The binder covers a mostly helical surface on a DUF302 domain-containing protein from Hyphomicrobiales, where alanines, a methionine and a leucine lie among charged side chains. All structures and outcomes here are model predictions, untested by experiment.

Target: MKRFLTALSILAVSTVLGHASGENWIIKDTKSPVAETVQKLVAAIEMAGSKVFATIDHAAGAKTVGSDLEPMVLVIFGNPKVGTPMLEADRHVGIDLPVRVLVWDEDGKTHIGYEDPQSMKTMYGLDGAEGSLSALSGALEKLTTAAAQ

Starting binder: SEEEITKEAEKMLEQFEEVFLFFFEENKEEFRKENGLDGLTEEELLDKYYDYKLEKLKEIIKEKRQQ

This is the structural model for those sequences.
């Protein structure tokens, strides 16, 4: 009886607490495999006038240490026109810019996701940069939607 | 060739039309101001923005081909 109630309580608490951490993520299912989704994302980013700074293949990295991770690629990109007002408001946000988008397989499905930039309001003093934060959020939404289709 | 690069850039703009239109809406007044286009209608401004993006994409394609 105690173990059964404890398991039920843990499941309910984990759902609430896990979603508090997961509520900072925006995740979409994609129609294409990881490699093609990344290619679409990079093309959309470049068409938008932003720069891709890095594409990091985590599964390839894992293979060098003997692990078979499912496909997982991190794309790092930015635009100084959007990022500079945020850096001027609080230079510490420079640890969180440029932004990152993850594309990965999980249980036979491909996903694309990123941390919601609105979460930065709780970490940094971004008063006066709300427009840049909104622009960043809108860009991530539009670019990841294009890549997901 | 220059023709091949232009056709590739045009295809990208067509493929990502919704992204292009989103960023036009976000940037159109800054673009108007920076380029001295105050007298243009929005339709005329969109045509200028398309040409601007086309040339930027061609630059990217050229850089990639040189690597």
């Amino acid at each position: 009886m105690k173990r059964f109630l404890t398991a039920l309580s843990i499941l309910a608490v984990s759902t609430v607490l896990g979603h508090a951490s997961g509520e900072n993520w925006i995740i979409k299912d994609t129609k294409s495999p990881v490699a093609e989704t990344v290619q679409k994302l990079v093309a959309a980013i470049e068409m938008a006038g932003s720069k891709v700074f890095a594409t990091i293949d985590h599964a390839a990295g894992a293979k060098t240490v003997g692990s078979d991770l499912e496909p997982m690629v991190l794309v790092i990109f930015g635009n100084p026109k959007v990022g500079t007002p945020m850096l001027e408001a609080d230079r510490h946000v420079g640890i969180d810019l440029p932004v990152r988008v993850l594309v990965w397989d999980e249980d036979g499905k491909t996903h694309i996701g990123y941390e919601d930039p609105q979460s930065m309001k709780t970490m940094y003093g971004l008063d006066g940069a709300e427009g840049s934060l909104s622009a960043l959020s809108g860009a991530l939404e539009k670019l990841t939607t294009a890549a997901a289709q | 060739s220059e023709e091949e690069i232009t056709k590739e850039a045009e295809k990208m703009l067509e493929q990502f039309e919704e992204v292009f239109l989103f960023f036009f809406e976000e940037n159109k007044e800054e673009f108007r101001k920076e380029n001295g286009l105050d007298g243009l209608t929005e339709e005329e401004l969109l045509d200028k923005y398309y040409d601007y993006k086309l040339e930027k994409l061609k630059e990217i394609i050229k850089e990639k081909r040189q690597q």

Each step swaps residues in the best design so far, initially this two-helix minibinder. Swapped residues are always the binder's, and the residues they touch are the target's.

## Step 1

Phenylalanine 23 to aspartate, lysine 53 to aspartate and isoleucine 60 to leucine come together. Phe23 touches Ala48, Ala139 and Leu143, Lys53 hydrogen-bonds to the backbone of Met47 and Ala48, and Ile60 meets Glu46. Would you keep this variant or drop it?

Drop it; predicted binding suffers badly. No reliable complex emerges, perhaps because aspartate suits neither a greasy patch nor backbone carbonyls.

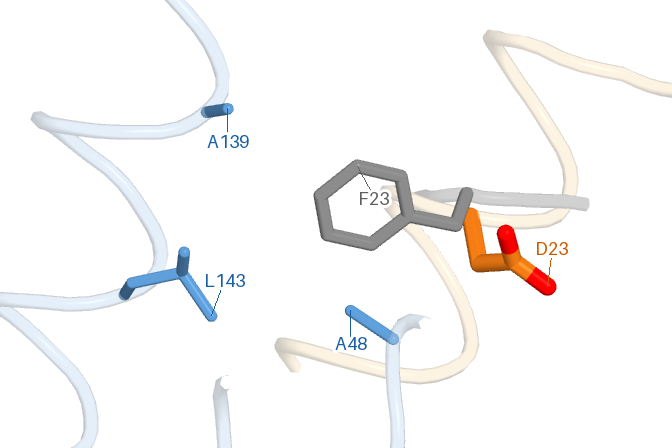
Phenylalanine 23 to aspartate by Ala48, Ala139 and Leu143, with the old side chain gray, the new orange and target residues blue. Here and below, any dashes link polar atoms that lie close in one sampled model; the discussion ignores those that don't recur across predictions.

## Step 2

Next come glutamate 18 to glutamine, phenylalanine 22 to aspartate and glutamate 26 to asparagine. Phe22 covers Gly138, Ala139 and Lys142, while Glu18 grazes Lys142 and Glu26 grazes Ala135. Is the binder likely to get stickier?

No, it is predicted to be far less sticky. Its placement becomes uncertain, plausibly from losing the ring's broad nonpolar contact.

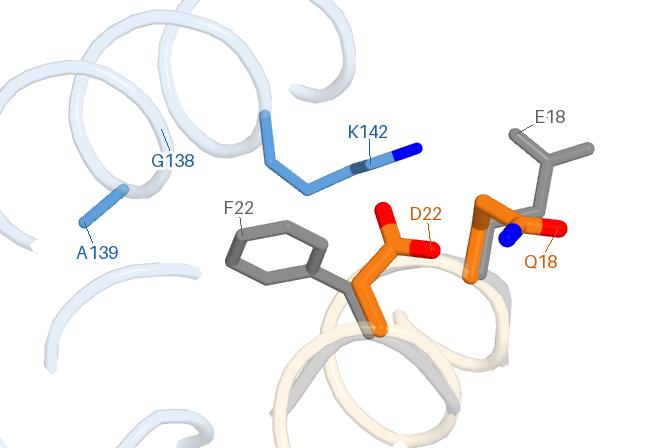
Phenylalanine 22 to aspartate and glutamate 18 to glutamine, overlaid near Gly138, Ala139 and Lys142.

## Step 3

Leucine 13 to isoleucine alters a Met47 contact, and phenylalanine 22 to tyrosine alters the ring over Gly138, Ala139 and Lys142. Pick the word for binding: stronger or weaker?

Stronger, by prediction, and both swaps carry forward. Ile13 only brushes Met47, and Tyr22 keeps Gly138 and Lys142. These contacts don't explain the gain.

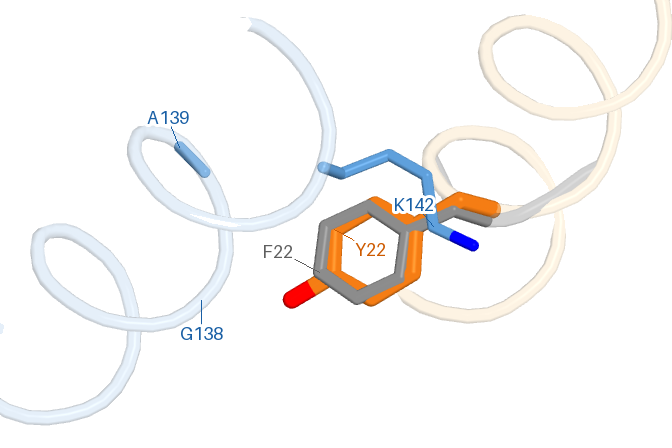
Phenylalanine 22 to tyrosine beside Gly138, Ala139 and Lys142.

## Step 4

This step combines phenylalanine 16 to threonine, phenylalanine 23 to leucine and leucine 57 to threonine. Phe16 spans Lys40, Ala43, Ala44 and Ala146, Phe23 fills its patch by Ala48, and Leu57 touches Met47. Keep or drop?

Drop it; computed binding falls sharply, with no dependable pose. Three smaller side chains probably leave too little nonpolar contact.

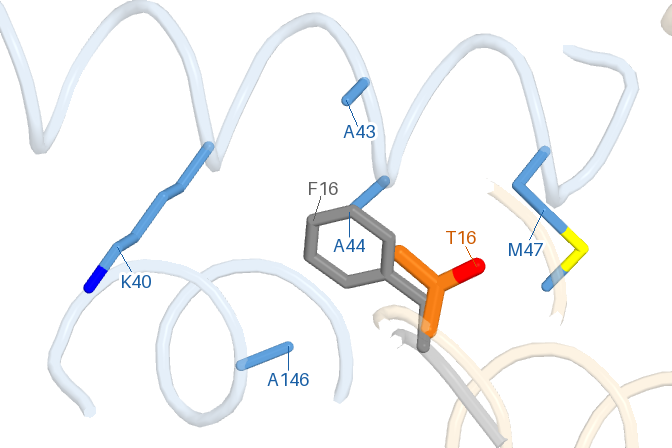
Phenylalanine 16 to threonine, overlaid near Lys40, Ala43, Ala44 and Ala146.

## Step 5

Phenylalanine 16 to tryptophan enlarges the ring over Ala43 and Ala44, while valine 19 to asparagine changes a Met47 contact. Will the binder be stickier?

No, far less sticky in the model, which cannot place it convincingly. Tryptophan may crowd the surface, or asparagine may be too polar beside methionine.

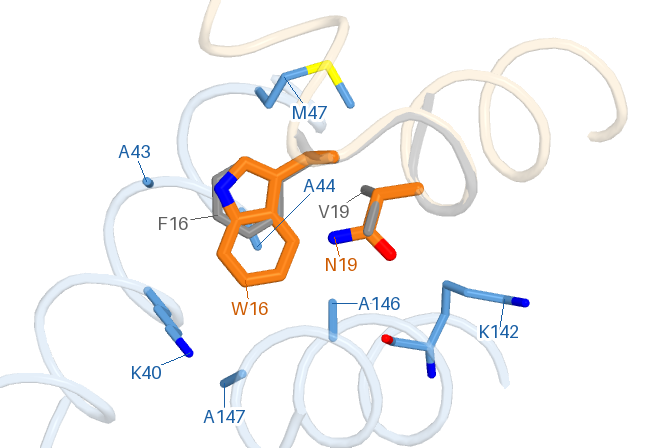
Phenylalanine 16 to tryptophan and valine 19 to asparagine, overlaid near Ala43, Ala44 and Met47.

## Step 6

Lysine 53 to isoleucine accompanies isoleucine 60 to leucine. Lys53 lies against Met47 and hydrogen-bonds to its backbone, and Ile60 touches Glu46. Stronger or weaker?

Much weaker, the prediction says. Ile53 just skims Met47 and Gly49, while Leu60 keeps Glu46 and the binder's Leu57 also reaches it. The lost hydrogen bond is the likeliest cause, though neither swap is tried alone.

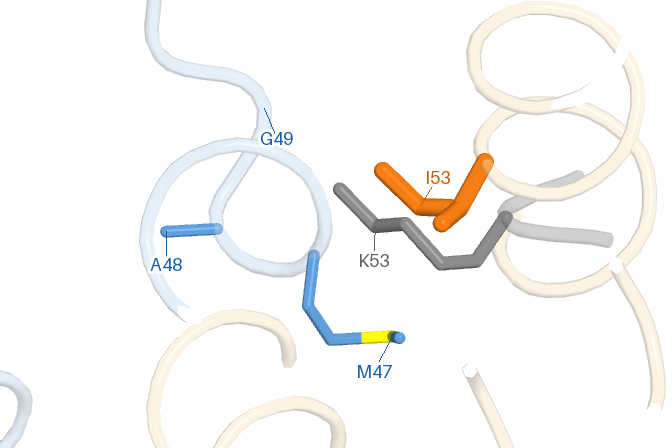
Lysine 53 to isoleucine beside Met47, Ala48 and Gly49.

## Step 7

Three rings change: phenylalanine 16 to leucine by Ala43 and Ala44, phenylalanine 20 to glutamate on Met47, and phenylalanine 23 to isoleucine by Ala48, Ala139 and Leu143. Would you keep the result?

Drop it; expected binding suffers greatly, and no clear pose remains. Shrinking two nonpolar contacts while putting a charge against methionine may be too costly.

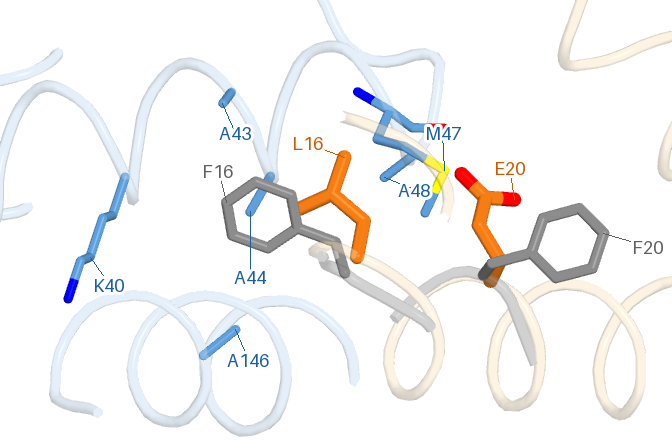
Phenylalanine 16 to leucine and phenylalanine 20 to glutamate, overlaid near Ala43, Ala44 and Met47.

## Step 8

Valine 19 to tryptophan and lysine 53 to phenylalanine both change Met47 contacts, and isoleucine 60 to glutamate changes the Glu46 contact. Is a stickier binder likely?

No, a far less sticky one is predicted, without a trustworthy complex. Tryptophan's bulk, the missing hydrogen-bond donor and repulsion between glutamates could each contribute.

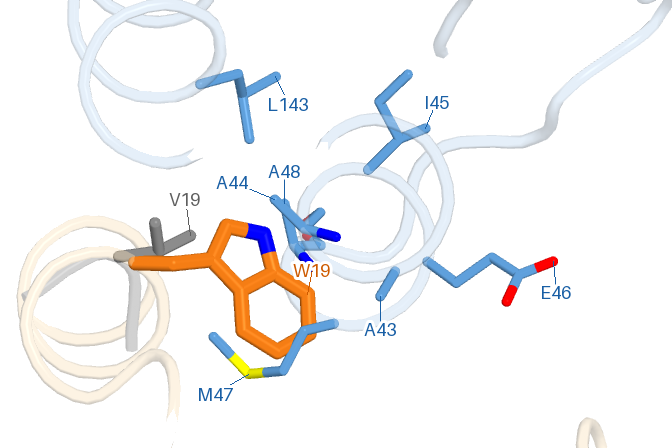
Valine 19 to tryptophan, overlaid near Ala44, Met47, Ala48 and Leu143.

## Step 9

Phenylalanine 23 to arginine joins glutamate 30 to histidine and leucine 57 to methionine. Phe23 touches Ala48, Ala139 and Leu143, Glu30 forms a salt bridge with Lys81, and Leu57 meets Met47. Stronger or weaker?

Weaker, as modelled. Arg23 hydrogen-bonds to the Ala48 backbone but leaves Ala139 and Leu143, and His30 scarcely reaches Lys81. Met57 adds Glu46, but the lost packing and charge pair probably matter more.

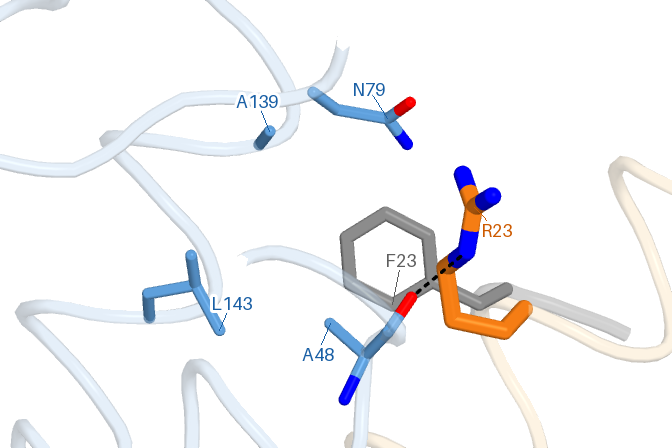
Phenylalanine 23 to arginine among Ala48, Ala139 and Leu143.

## Step 10

Tyrosine 22 to phenylalanine, over Gly138 and Lys142, pairs with phenylalanine 23 to isoleucine, by Ala48, Ala139 and Leu143. Keep or drop?

Either way; predicted binding hardly shifts, so the best design so far stays. Ile23 retains only Ala48, but Phe22 adds Ala135 and Ala139. The binder's Val19 reaches Leu143, its Glu18 pairs with Lys142 and its Asn27 hydrogen-bonds to Lys81, which may compensate.

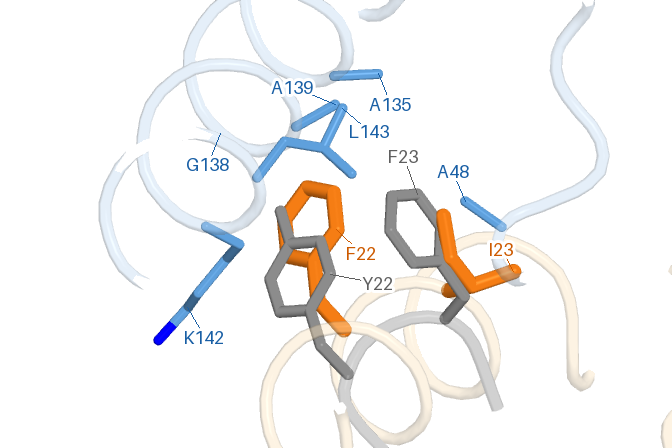
Tyrosine 22 to phenylalanine and phenylalanine 23 to isoleucine near Ala48, Ala139, Lys142 and Leu143.

## Step 11

Phenylalanine 20 to leucine changes a Met47 contact, and glutamate 34 to proline changes a faint Lys81 contact. Does the binder get stickier?

No, it is expected to be less sticky. Leu20 still touches Met47, while Pro34 has no lasting partner. Leucine may cover methionine less well, or proline may disturb the helix.

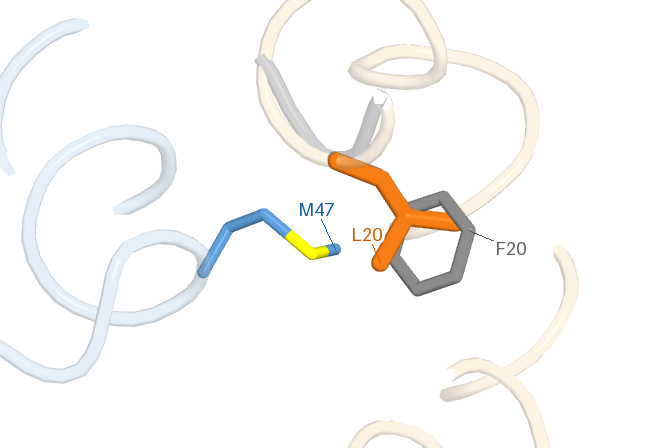
Phenylalanine 20 to leucine beside Met47.

## Step 12

Here the swaps are glutamate 18 to alanine, phenylalanine 23 to proline and leucine 57 to phenylalanine. Glu18 grazes Lys142, Phe23 occupies the Ala48 patch, and Leu57 touches Met47. Stronger or weaker?

Far weaker by prediction, with no settled pose. Proline is a natural suspect, since it removes the ring and interrupts helical hydrogen bonding.

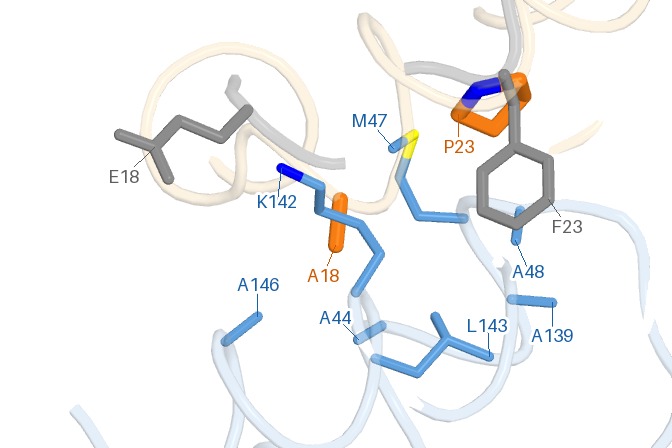
Phenylalanine 23 to proline and glutamate 18 to alanine, overlaid near Ala48, Ala139, Lys142 and Leu143.

## Step 13

Valine 19 to arginine and tyrosine 22 to glutamate replace contacts with Met47 and with Gly138 and Lys142, respectively. Would you keep them?

Drop them; modelled binding suffers heavily, and the pose is doubtful. Glutamate could in principle pair with Lys142, but these positions seem to prefer uncharged packing.

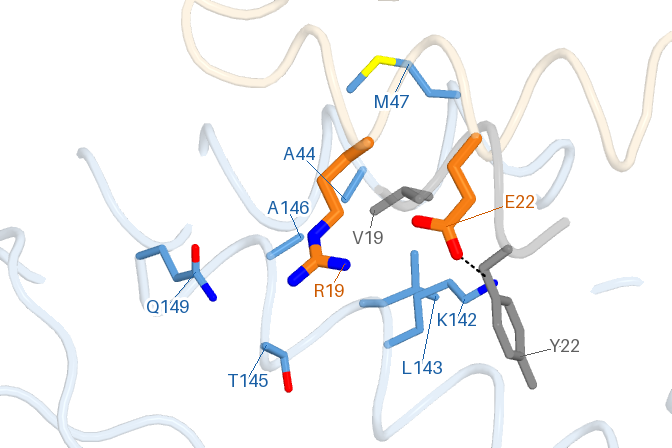
Valine 19 to arginine and tyrosine 22 to glutamate near Met47, Lys142 and Leu143.

## Step 14

Tyrosine 22 to phenylalanine, over Gly138 and Lys142, now comes with lysine 64 to threonine, where lysine forms a salt bridge with Glu46. Is the binder likely to be stickier?

No, it is computed to be much less sticky, with no credible complex. Phe22 is tolerated in step 10, so suspicion falls on the lost salt bridge.

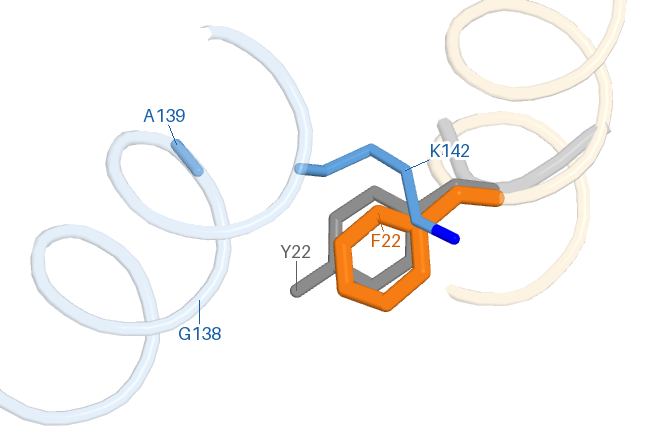
Tyrosine 22 to phenylalanine, overlaid near Gly138, Ala139 and Lys142.

## Step 15

Serine 1 to glycine, glutamate 18 to aspartate and phenylalanine 20 to tyrosine come together. Ser1 has no stable partner, Glu18 grazes Lys142, and Phe20 rests against Met47. Stronger or weaker?

Stronger in the model, and all three carry forward. Their contacts stay much the same and the binder's Phe16 loses Ala146, leaving the gain unexplained.

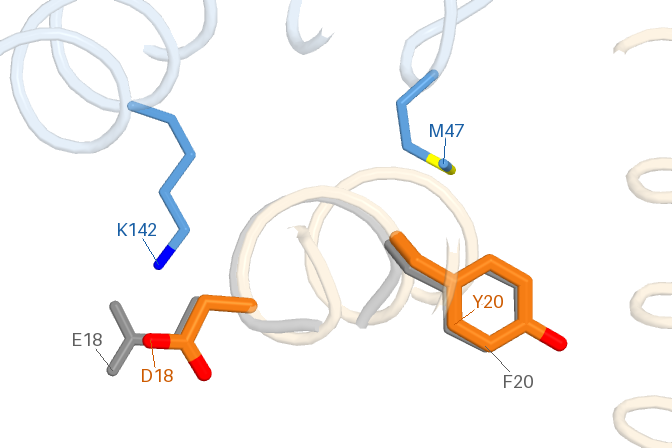
Phenylalanine 20 to tyrosine and glutamate 18 to aspartate near Met47 and Lys142.

## Step 16

Phenylalanine 16 to tyrosine accompanies glutamate 26 to lysine. Phe16 now touches Lys40, Ala43, Ala44 and Met47, while Glu26 makes no consistent contact. Keep or drop?

Keep it; predicted binding improves. Tyr16 retains all but Lys40, and Lys26 also lacks a partner. The contacts offer no clear reason, and neither swap can claim the credit.

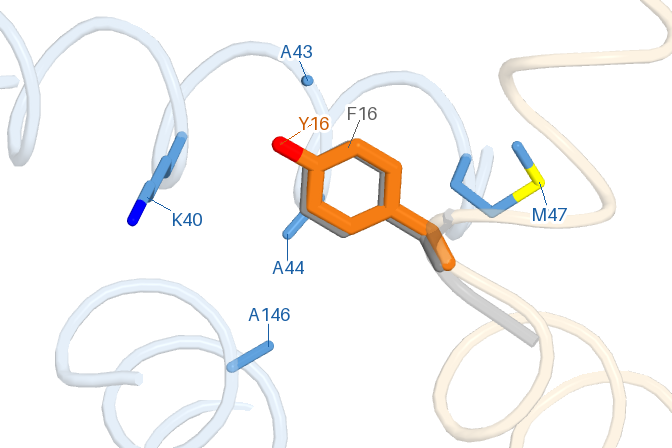
Phenylalanine 16 to tyrosine beside Lys40, Ala43, Ala44 and Met47.

## What the target wants

The best design overall combines steps 3, 15 and 16. It has a confidently modelled interface and is predicted to bind far better than the start.

Final binder: GEEEITKEAEKMIEQYEDVYLYFFEKNKEEFRKENGLDGLTEEELLDKYYDYKLEKLKEIIKEKRQQ

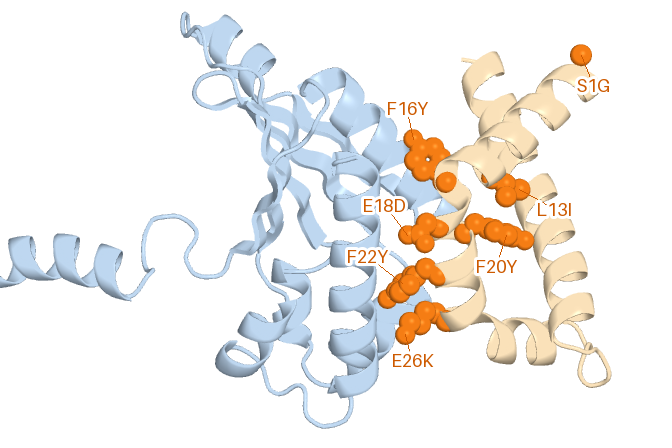
The final complex, with the target pale blue, the binder pale orange and side chains that differ from the start as orange spheres.

The predictions favor surrounding the target's Met47 with the binder's Ile13, Tyr16, Val19, Tyr20 and Leu57. Rings suit binder positions 16, 20 and 22, with tyrosine at each in the best design. Phe23 fits the target's Ala48, Ala139 and Leu143, although isoleucine passes alongside Phe22.

At the edges, they favor the binder's Lys53 hydrogen-bonding to the target's Met47 backbone, and Ile60 and Lys64 meeting its Glu46. The binder's Asp18 forms a salt bridge with Lys142, as do Glu30 and Glu34 with Lys81.

With the caution that every swap comes in a group, they argue against charges at binder positions 19, 20, 22 and 23, tryptophan at 16 or 19, proline in the first helix, and giving up Lys53 or Lys64.